# Reshaping an antibody interface against glutaredoxin 3

The starting design was an antibody Fv modelled against glutaredoxin 3, a small redox protein. Its heavy chain lay across a helical surface, while its light chain met the neighbouring loop.

Target sequence: MANVEIYTKETCPYCHRAKALLSSKGVSFQELPIDGNAAKREEMIKRSGRTTVPQIFIDAQHIGGCDDLYALDARGGLDPLLK

Starting design: VH: QVQLQQSGAELARPGASVKLSCKASGYTSRTDYANWVKQRTGQGLEWIGEILPYIDTTYYNEKFKGKATLTADKSSSTAYMQLSSLTSEDSAVYFCTREDIYTGDGSDAGEYWGQGTLVTVSA VL: QAVVTQESALTTSPGETVTLTCRSSTGAITTDNDVNWVQEKPDHLFTGLIGGNNNRVPGVPARFSGSLIGDKAALTITGAQTEDEAIYFCALYIGNKYVFGGGTKLTVL

Here is the predicted structure of the unmutated complex.
């Protein structure tokens, strides 16, 4: 079982869409909300090098944001990582 | 450049159903999100829902559950919205919108609007 | 239920700088929000202007810019032109749905 983490905020439609893709694969994931949480936002920035949500990690590997997740799946790379 | 072409105006009686279409060109299929928006005459805009054709998933504004049904045909890049059990409250212009999504960081601004489809419900 | 509020009408003149604002009933609009701005011209011609608070949609003139001012989002038109006479809507994603403001009618005299 892969360890899937996603940094999110409630006001982000891309977070919703990224979670929808992960859920379509039947995987569970740990949601890490950054809303009103400066420490969690700083954690995301340090781990990802990006300032925006979502940011997805699979087994600590940085996948990127929503578009990166969809592109990875479209080329067949997501399922192997989710094993 | 993304272009959205919506189907023509609809004139319907109360209780009928109509199915609107929105065909997109100029984008890749893997970023094919579609949203629908209602504008009543002299009023603001209401979001109806979205469809994610890639994963065959829909989300609705609670106000439109049971009223609107969103579907899509990925092979033709066409999104559809069916409005059922029409009343005069459904008379409006309906828009489809689509986004070019380049990253998940919200910096990619490629929101495109169709020309709108007028629906008129009259006895 | 979230309400997004905009000025109902503003008047400017060609060459002037005008700022339209967008406020949320749920609290301050911050960098945690994604604010979109859309222009409506006569006969329901909608054009996306700004996404992600400050990113111009490709092809939108440089005179349009988005920003956050205090607890509001703002659309600024630097050097307004007569063709900018239109209705401008902001939209926020709140509570798993898009919520539109009531629109600002901009008159350019």
């Amino acid at each position: 079982m892969a360890n899937v983490e996603i940094y999110t905020k409630e006001t982000c439609p891309y977070c919703h869409r990224a979670k929808a893709l992960l859920s379509s694969k039947g995987v569970s994931f740990q949601e890490l909300p950054i809303d009103g949480n400066a420490a969690k936002r700083e954690e995301m920035i340090k781990r990802s090098g990006r300032t925006t949500v979502p940011q997805i990690f699979i087994d600590a590997q940085h996948i990127g944001g929503c578009d990166d997740l969809y592109a990875l799946d479209a080329r067949g790379g997501l399922d192997p990582l989710l094993k | 450049q993304v272009q959205l072409q919506q189907s023509g105006a609809e004139l319907a009686r109360p209780g009928a159903s109509v199915k609107l279409s929105c065909k997109a060109s100029g984008y890749t299929s893997r970023t094919d999100y579609a949203n629908w928006v209602k504008q009543r005459t002299g009023q603001g805009l209401e979001w109806i829902g979205e469809i994610l054709p890639y994963i065959d998933t829909t989300y609705y504004n609670e106000k439109f559950k049971g009223k609107a049904t969103l579907t899509a045909d990925k092979s033709s890049s066409t999104a559809y919205m069916q409005l059922s059990s029409l009343t005069s409250e459904d008379s409006a212009v309906y828009f489809c919108t689509r986004e070019d999504i380049y990253t998940g960081d919200g910096s990619d601004a490629g929101e495109y609007w169709g020309q709108g489809t007028l629906v008129t419900v009259s006895a | 239920q979230a309400v997004v509020t905009q000025e109902s009408a503003l008047t400017t003149s060609p060459g002037e700088t005008v700022t339209l604002t967008c406020r949320s009933s749920t609290g301050a609009i911050t960098t945690d929000n994604d604010v979109n701005w859309v222009q409506e011209k006569p006969d329901h011609l909608f054009t996306g202007l700004i996404g992600g608070n400050n990113n111009r949609v490709p092809g939108v003139p440089a005179r349009f810019s988005g920003s956050l001012i205090g607890d509001k989002a703002a659309l600024t038109i630097t050097g307004a032109q007569t063709e900018d006479e239109a209705i401008y809507f902001c939209a926020l994603y709140i509570g798993n749905k898009y919520v539109f403001g009531g629109g600002t009618k901009l008159t350019v005299l």

Nobody measured binding here; all structures and outcomes came from computational prediction. Binder residues carry H: or L: for the heavy or light chain and are numbered sequentially along each, while target residues have no prefix.

The target's Arg17 sat at the centre, forming salt bridges with H:Glu50 and H:Glu99, hydrogen bonding to L:Tyr98 and resting against H:Tyr33 and H:Leu52. On one side, H:Tyr54, H:Ile55 and H:Tyr59 covered the helices around Ala20 and Tyr70. On the other, L:Tyr93 lay over Thr11, Cys12 and Pro13, and L:Asp32 engaged Lys9, Thr11 and Arg41.

## 1. L:Asp32Leu/L:Asp34Pro

Predicted binding was greatly reduced by L:Asp32Leu/L:Asp34Pro. L:Asp32 had supplied a salt bridge to Arg41 and backbone hydrogen bonds to Lys9 and Thr11, whereas L:Asp34 only grazed the target. The variant could not be placed reliably. Lost charge pairing or a proline-distorted loop could be responsible, but the effects were not separated.

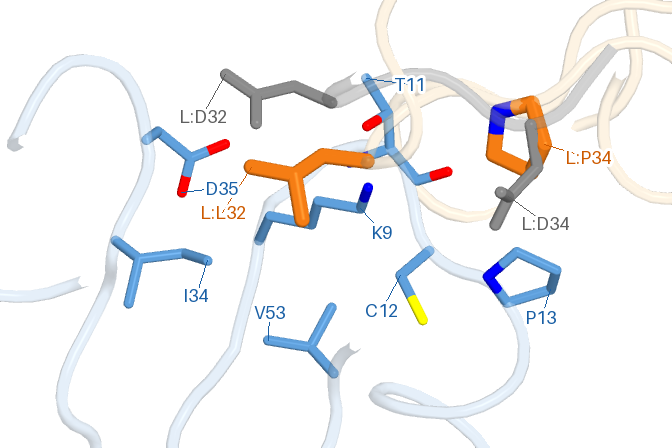
L:Asp32Leu/L:Asp34Pro laid onto the earlier pose near Lys9, Thr11 and Pro13, with old side chains gray, new ones orange and target residues blue. The close-ups each come from a single predicted structure, whose polar contacts are dashed; the discussion ignores those that don't recur across predictions.

## 2. L:Tyr93Met

L:Tyr93Met sharply reduced predicted binding relative to the start. Tyrosine had covered Thr11, Cys12 and Pro13, and with methionine no dependable arrangement emerged. A flexible chain was probably a poor substitute for a flat ring against proline.

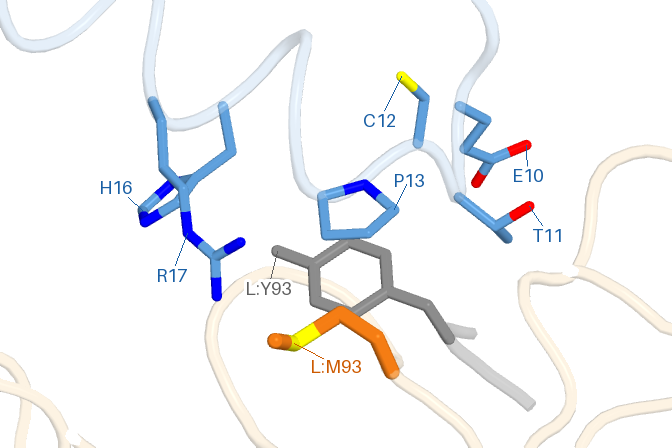
L:Tyr93Met beside Thr11, Cys12 and Pro13.

## 3. L:Tyr93Trp

With L:Tyr93Trp, predicted binding improved, and this variant became the running best. Tryptophan kept tyrosine's contacts and also reached His16, suggesting that this patch suits a broad aromatic face. Hydrogen bonds appeared from H:Glu50 to His16, from H:Tyr59 to the His16 backbone, and between the backbones of L:Gly95 and Glu10, although H:Ile101 left Asp67.

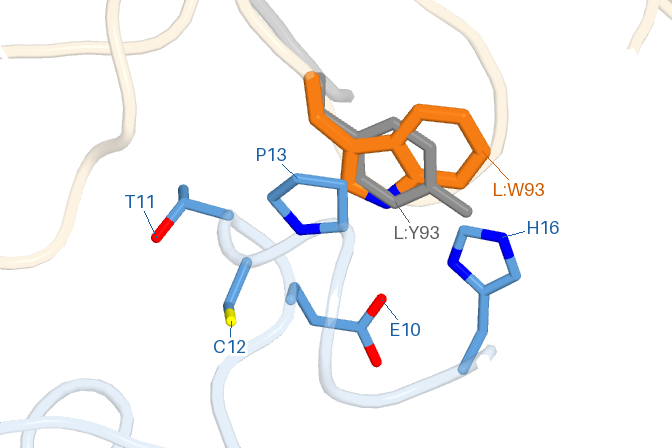
L:Tyr93Trp with Glu10 through Pro13 and His16.

## 4. L:Asp34Tyr

Adding L:Asp34Tyr reduced predicted binding by a wide margin. In the running best, the aspartate lay against Pro13 and Tyr14 and hydrogen bonded to the latter. Tyrosine kept the packing without that bond, and among other shifts, the L:Asp32 salt bridge to Arg41 and the H:Leu52 contact with Arg17 disappeared. The added bulk may have disturbed how the whole Fv was seated.

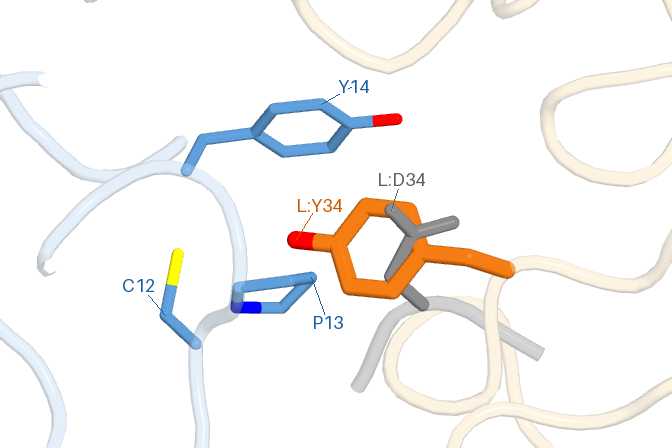
L:Asp34Tyr next to Cys12, Pro13 and Tyr14.

## 5. H:Leu52Pro

Predicted binding was severely reduced with H:Leu52Pro. Leucine had leaned on Arg17, and the proline variant had no trustworthy placement. Proline restricts the backbone and lacks an amide hydrogen, so it may have deformed CDR-H2.

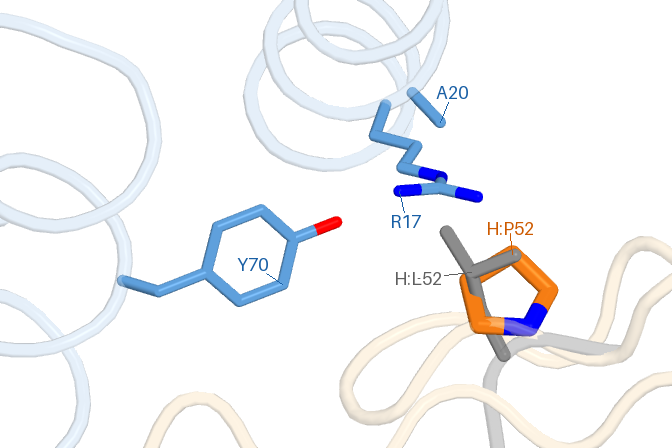
H:Leu52Pro overlaid on the earlier pose, with Arg17, Ala20 and Tyr70.

## 6. H:Tyr33Phe/H:Tyr59Phe

The pair H:Tyr33Phe/H:Tyr59Phe improved predicted binding and was carried forward. H:Phe33 stayed against Arg17. H:Phe59 gave up the hydrogen bond to the His16 backbone but covered both His16 and Ala20. Elsewhere, H:Arg30 and L:Asp32 gained hydrogen bonds to the backbones of Ala74 and Val53, respectively. The rings apparently mattered more than their hydroxyls, though neither replacement can be credited alone.

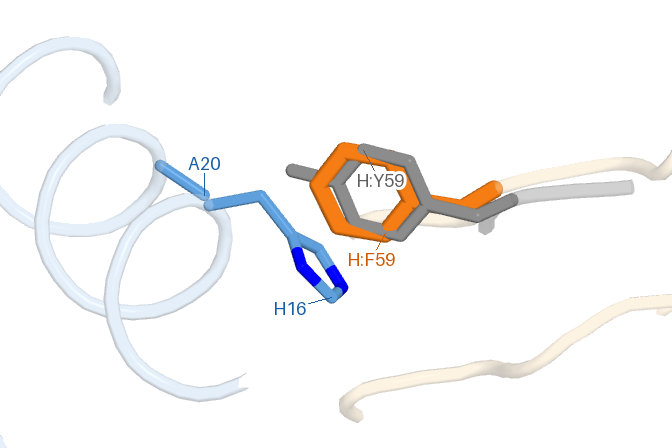
H:Tyr59Phe beside His16 and Ala20.

## 7. L:Asn33Ser

L:Asn33Ser left predicted binding essentially unchanged and was not kept. Asparagine had only brushed Thr11 and Pro13, and serine brushed Thr11 alone, so there was probably little to lose.

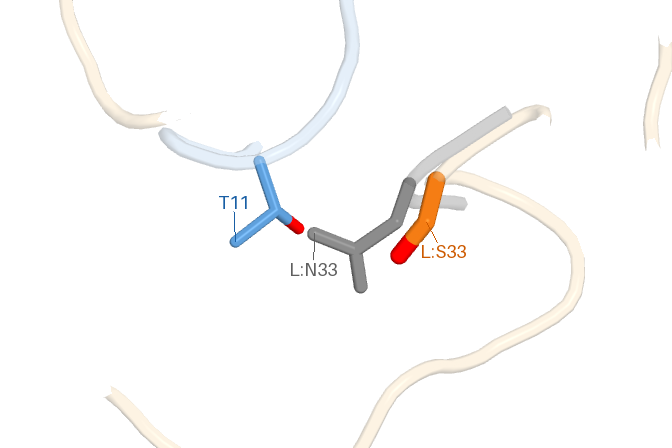
L:Asn33Ser near Thr11.

## 8. L:Asn33Tyr

Predicted binding was about the same with L:Asn33Tyr, so asparagine stayed. The ring made fuller contact with Thr11, but H:Ile101 lost touch with Arg17, as did L:Asp32 with Val53. These changes may have cancelled, or the position may simply matter little.

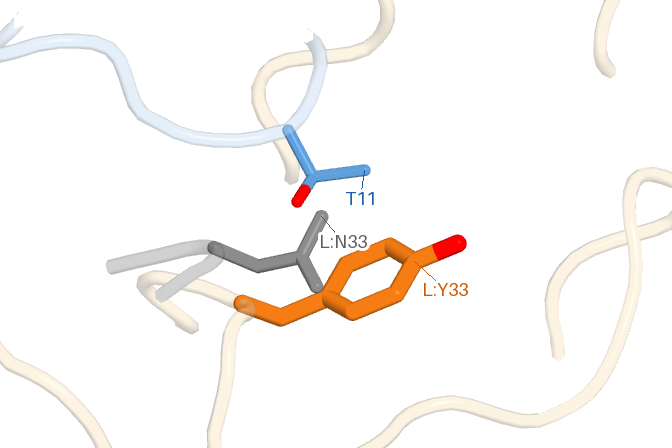
L:Asn33Tyr alongside Thr11.

## 9. H:Leu52Ile

H:Leu52Ile improved predicted binding, giving a new running best. Isoleucine retained the Arg17 contact and added Tyr70, and H:Glu99 regained its salt bridge to Arg17. The hydrogen bonds acquired in variant 6 were lost, along with the H:Ile101 contact with Arg17. Branching closer to the backbone plausibly fitted the space between Arg17 and Tyr70 better while keeping it nonpolar.

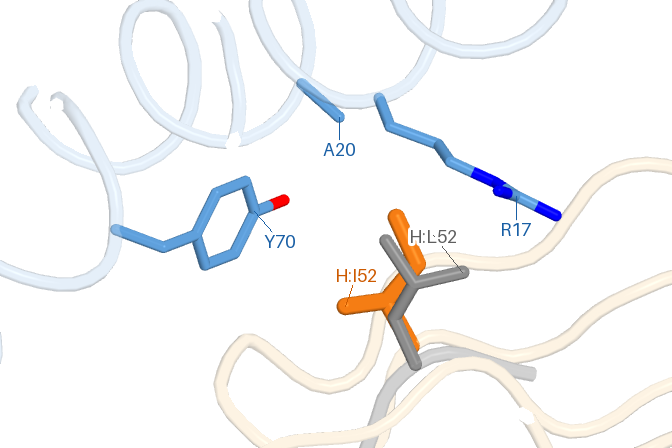
H:Leu52Ile among Arg17, Ala20 and Tyr70.

## 10. H:Thr31Arg

After H:Thr31Arg, predicted binding was effectively unchanged, and the running best stood. Threonine's contact with Tyr70 gave way to an arginine contact with Ala74, while H:Tyr102 came off Ala71. The new charge found no salt bridge on the target.

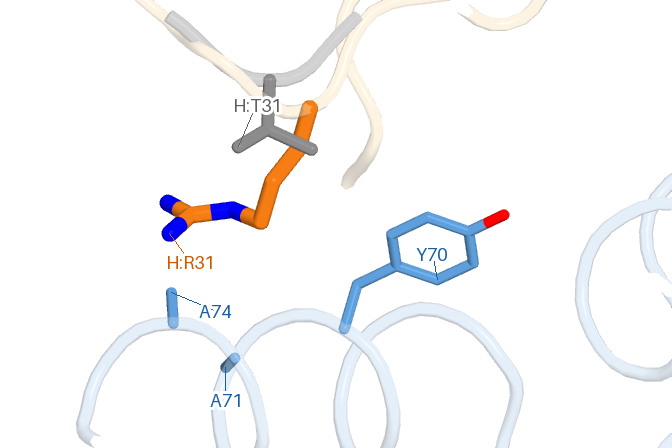
H:Thr31Arg with Tyr70, Ala71 and Ala74.

## 11. H:Thr57Asn

H:Thr57Asn made no appreciable difference to predicted binding and was set aside. Both side chains merely skimmed Ala20. H:Thr31 lost its contact with Tyr70, which again looked dispensable.

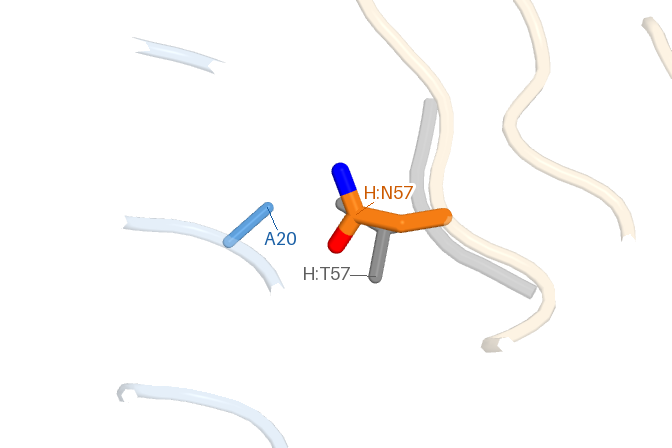
H:Thr57Asn near Ala20.

## 12. H:Asp105Glu/H:Gly106Leu

Predicted binding held level with H:Asp105Glu/H:Gly106Leu, and neither replacement was retained. These CDR-H3 positions had no consistent contact with the target before or after, which probably explains their tolerance.

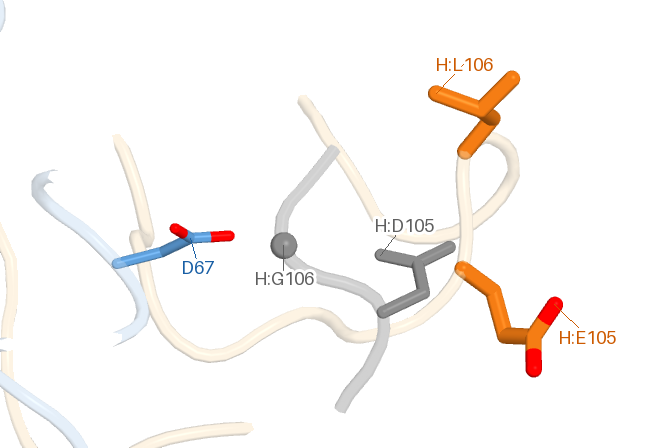
H:Asp105Glu/H:Gly106Leu shown with Asp67.

## 13. H:Tyr54Phe/H:Phe59Thr

H:Tyr54Phe/H:Phe59Thr greatly reduced predicted binding. H:Tyr54 had rested on Tyr70 and Asp73 while hydrogen bonding to Asp73 and the Ala74 backbone. Phenylalanine, lacking the hydroxyl, scarcely reached Asp73. H:Thr59 only grazed His16, where the ring had covered His16 and Ala20. Contacts from H:Ile52 to Tyr70 and H:Tyr102 to Ala71 also vanished. Either the lost polar anchor or the lost ring could have dominated.

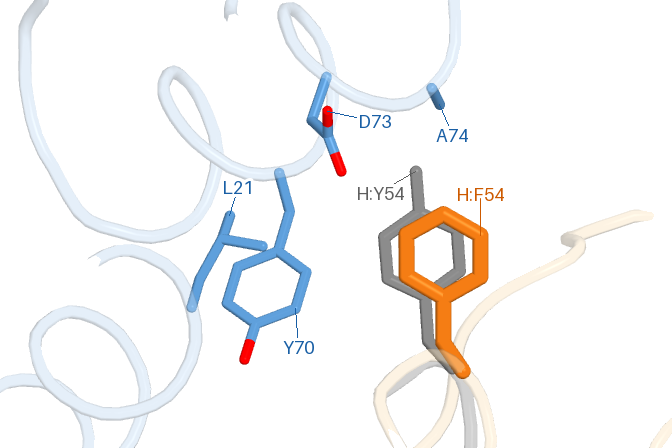
H:Tyr54Phe with Leu21, Tyr70, Asp73 and Ala74.

## 14. H:Ile52Asp

With H:Ile52Asp, predicted binding was reduced, so isoleucine remained. Aspartate touched Tyr70 and hydrogen bonded to it, but gave up the Arg17 contact without forming a salt bridge. Losses elsewhere included the H:Glu99 hydrogen bond to Tyr14, although the binder's backbone gained bonds to Asp67 and Lys9. Arg17 already had acidic partners, so another carboxylate may not have repaid the cost of shedding its water.

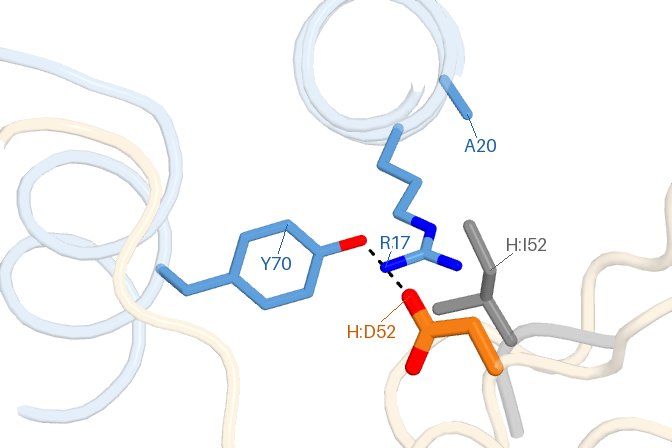
H:Ile52Asp among Arg17, Ala20 and Tyr70.

## 15. H:Thr57Ile

H:Thr57Ile left predicted binding about unchanged and was not adopted. Isoleucine settled against Ala20, which threonine had hardly reached, but this small nonpolar addition apparently counted for little.

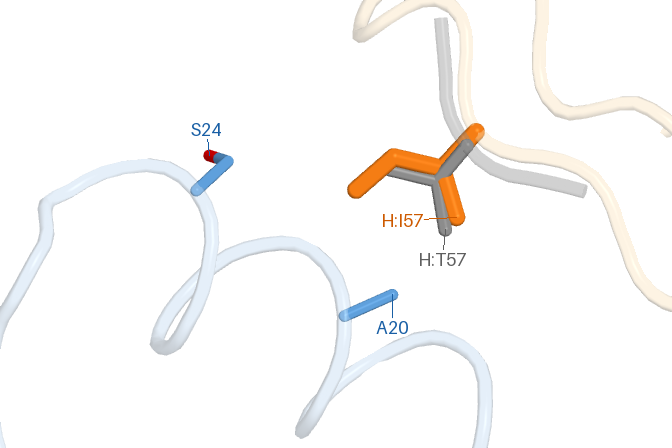
H:Thr57Ile beside Ala20 and Ser24.

## 16. H:Gly106Thr

No real change in predicted binding followed H:Gly106Thr, and glycine stayed. Neither residue engaged the target steadily, and H:Tyr102 lost its Ala71 contact without evident cost.

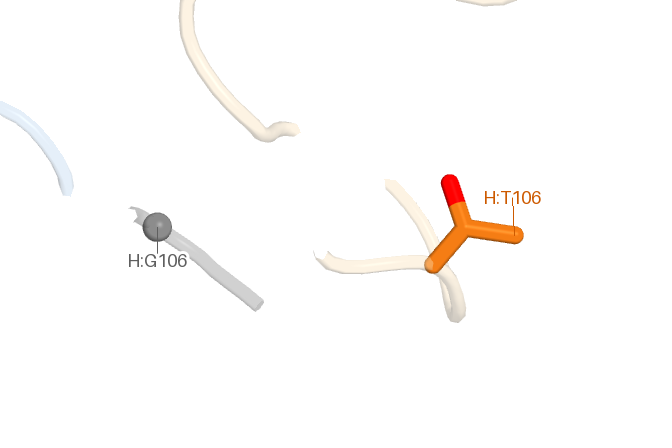
H:Gly106Thr with the old binder laid onto the new pose and no target residue close enough to draw.

## The overall best and what the target wants

The best design was variant 9, combining H:Tyr33Phe/H:Leu52Ile/H:Tyr59Phe with L:Tyr93Trp. Its predicted binding was greatly improved over the start, and its interface was modelled with confidence.

Final design: VH: QVQLQQSGAELARPGASVKLSCKASGYTSRTDFANWVKQRTGQGLEWIGEIIPYIDTTFYNEKFKGKATLTADKSSSTAYMQLSSLTSEDSAVYFCTREDIYTGDGSDAGEYWGQGTLVTVSA VL: QAVVTQESALTTSPGETVTLTCRSSTGAITTDNDVNWVQEKPDHLFTGLIGGNNNRVPGVPARFSGSLIGDKAALTITGAQTEDEAIYFCALWIGNKYVFGGGTKLTVL

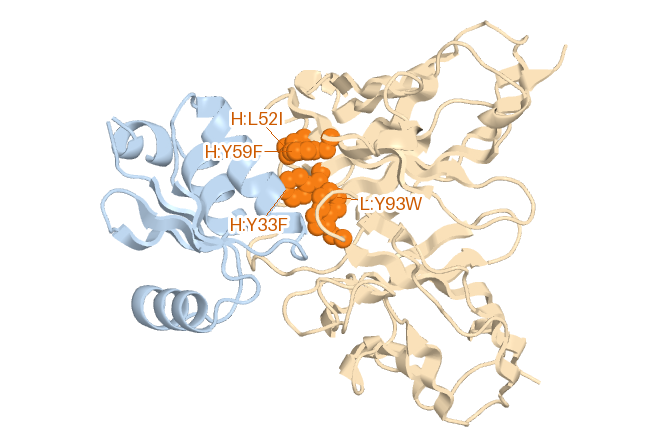
The final complex, with the target pale blue, the binder pale orange and side chains that differ from the start as orange spheres.

The predictions favor surrounding Arg17 with both polar and nonpolar partners: acids at H:50 and H:99, a tyrosine hydroxyl at L:98, an aromatic ring at H:33, and isoleucine at H:52 reaching across to Tyr70. The roles of H:50, H:99 and L:98 rest on modelled contacts alone, since none was replaced, as does that of H:Ile55 against Ala20, Leu21 and Ser24.

Around that centre, they favor a large aromatic at L:93 over Pro13 and His16, and aspartates at L:32, facing Lys9 and Arg41, and at L:34, beside Tyr14. They also favor phenylalanine at H:59 and a tyrosine at H:54 that can bond to Asp73, although the evidence for L:32, H:33, H:54 and H:59 comes from paired replacements.

The predictions argue against proline or aspartate at H:52, methionine at L:93, tyrosine at L:34, and exchanging both CDR-L1 aspartates for leucine and proline. The replacements tried at L:33, H:31, H:57, H:105 and H:106 were tolerated but offered no predicted gain, even when they added contact. Improvement came instead from refining aromatic and nonpolar side chains that already lay against the target.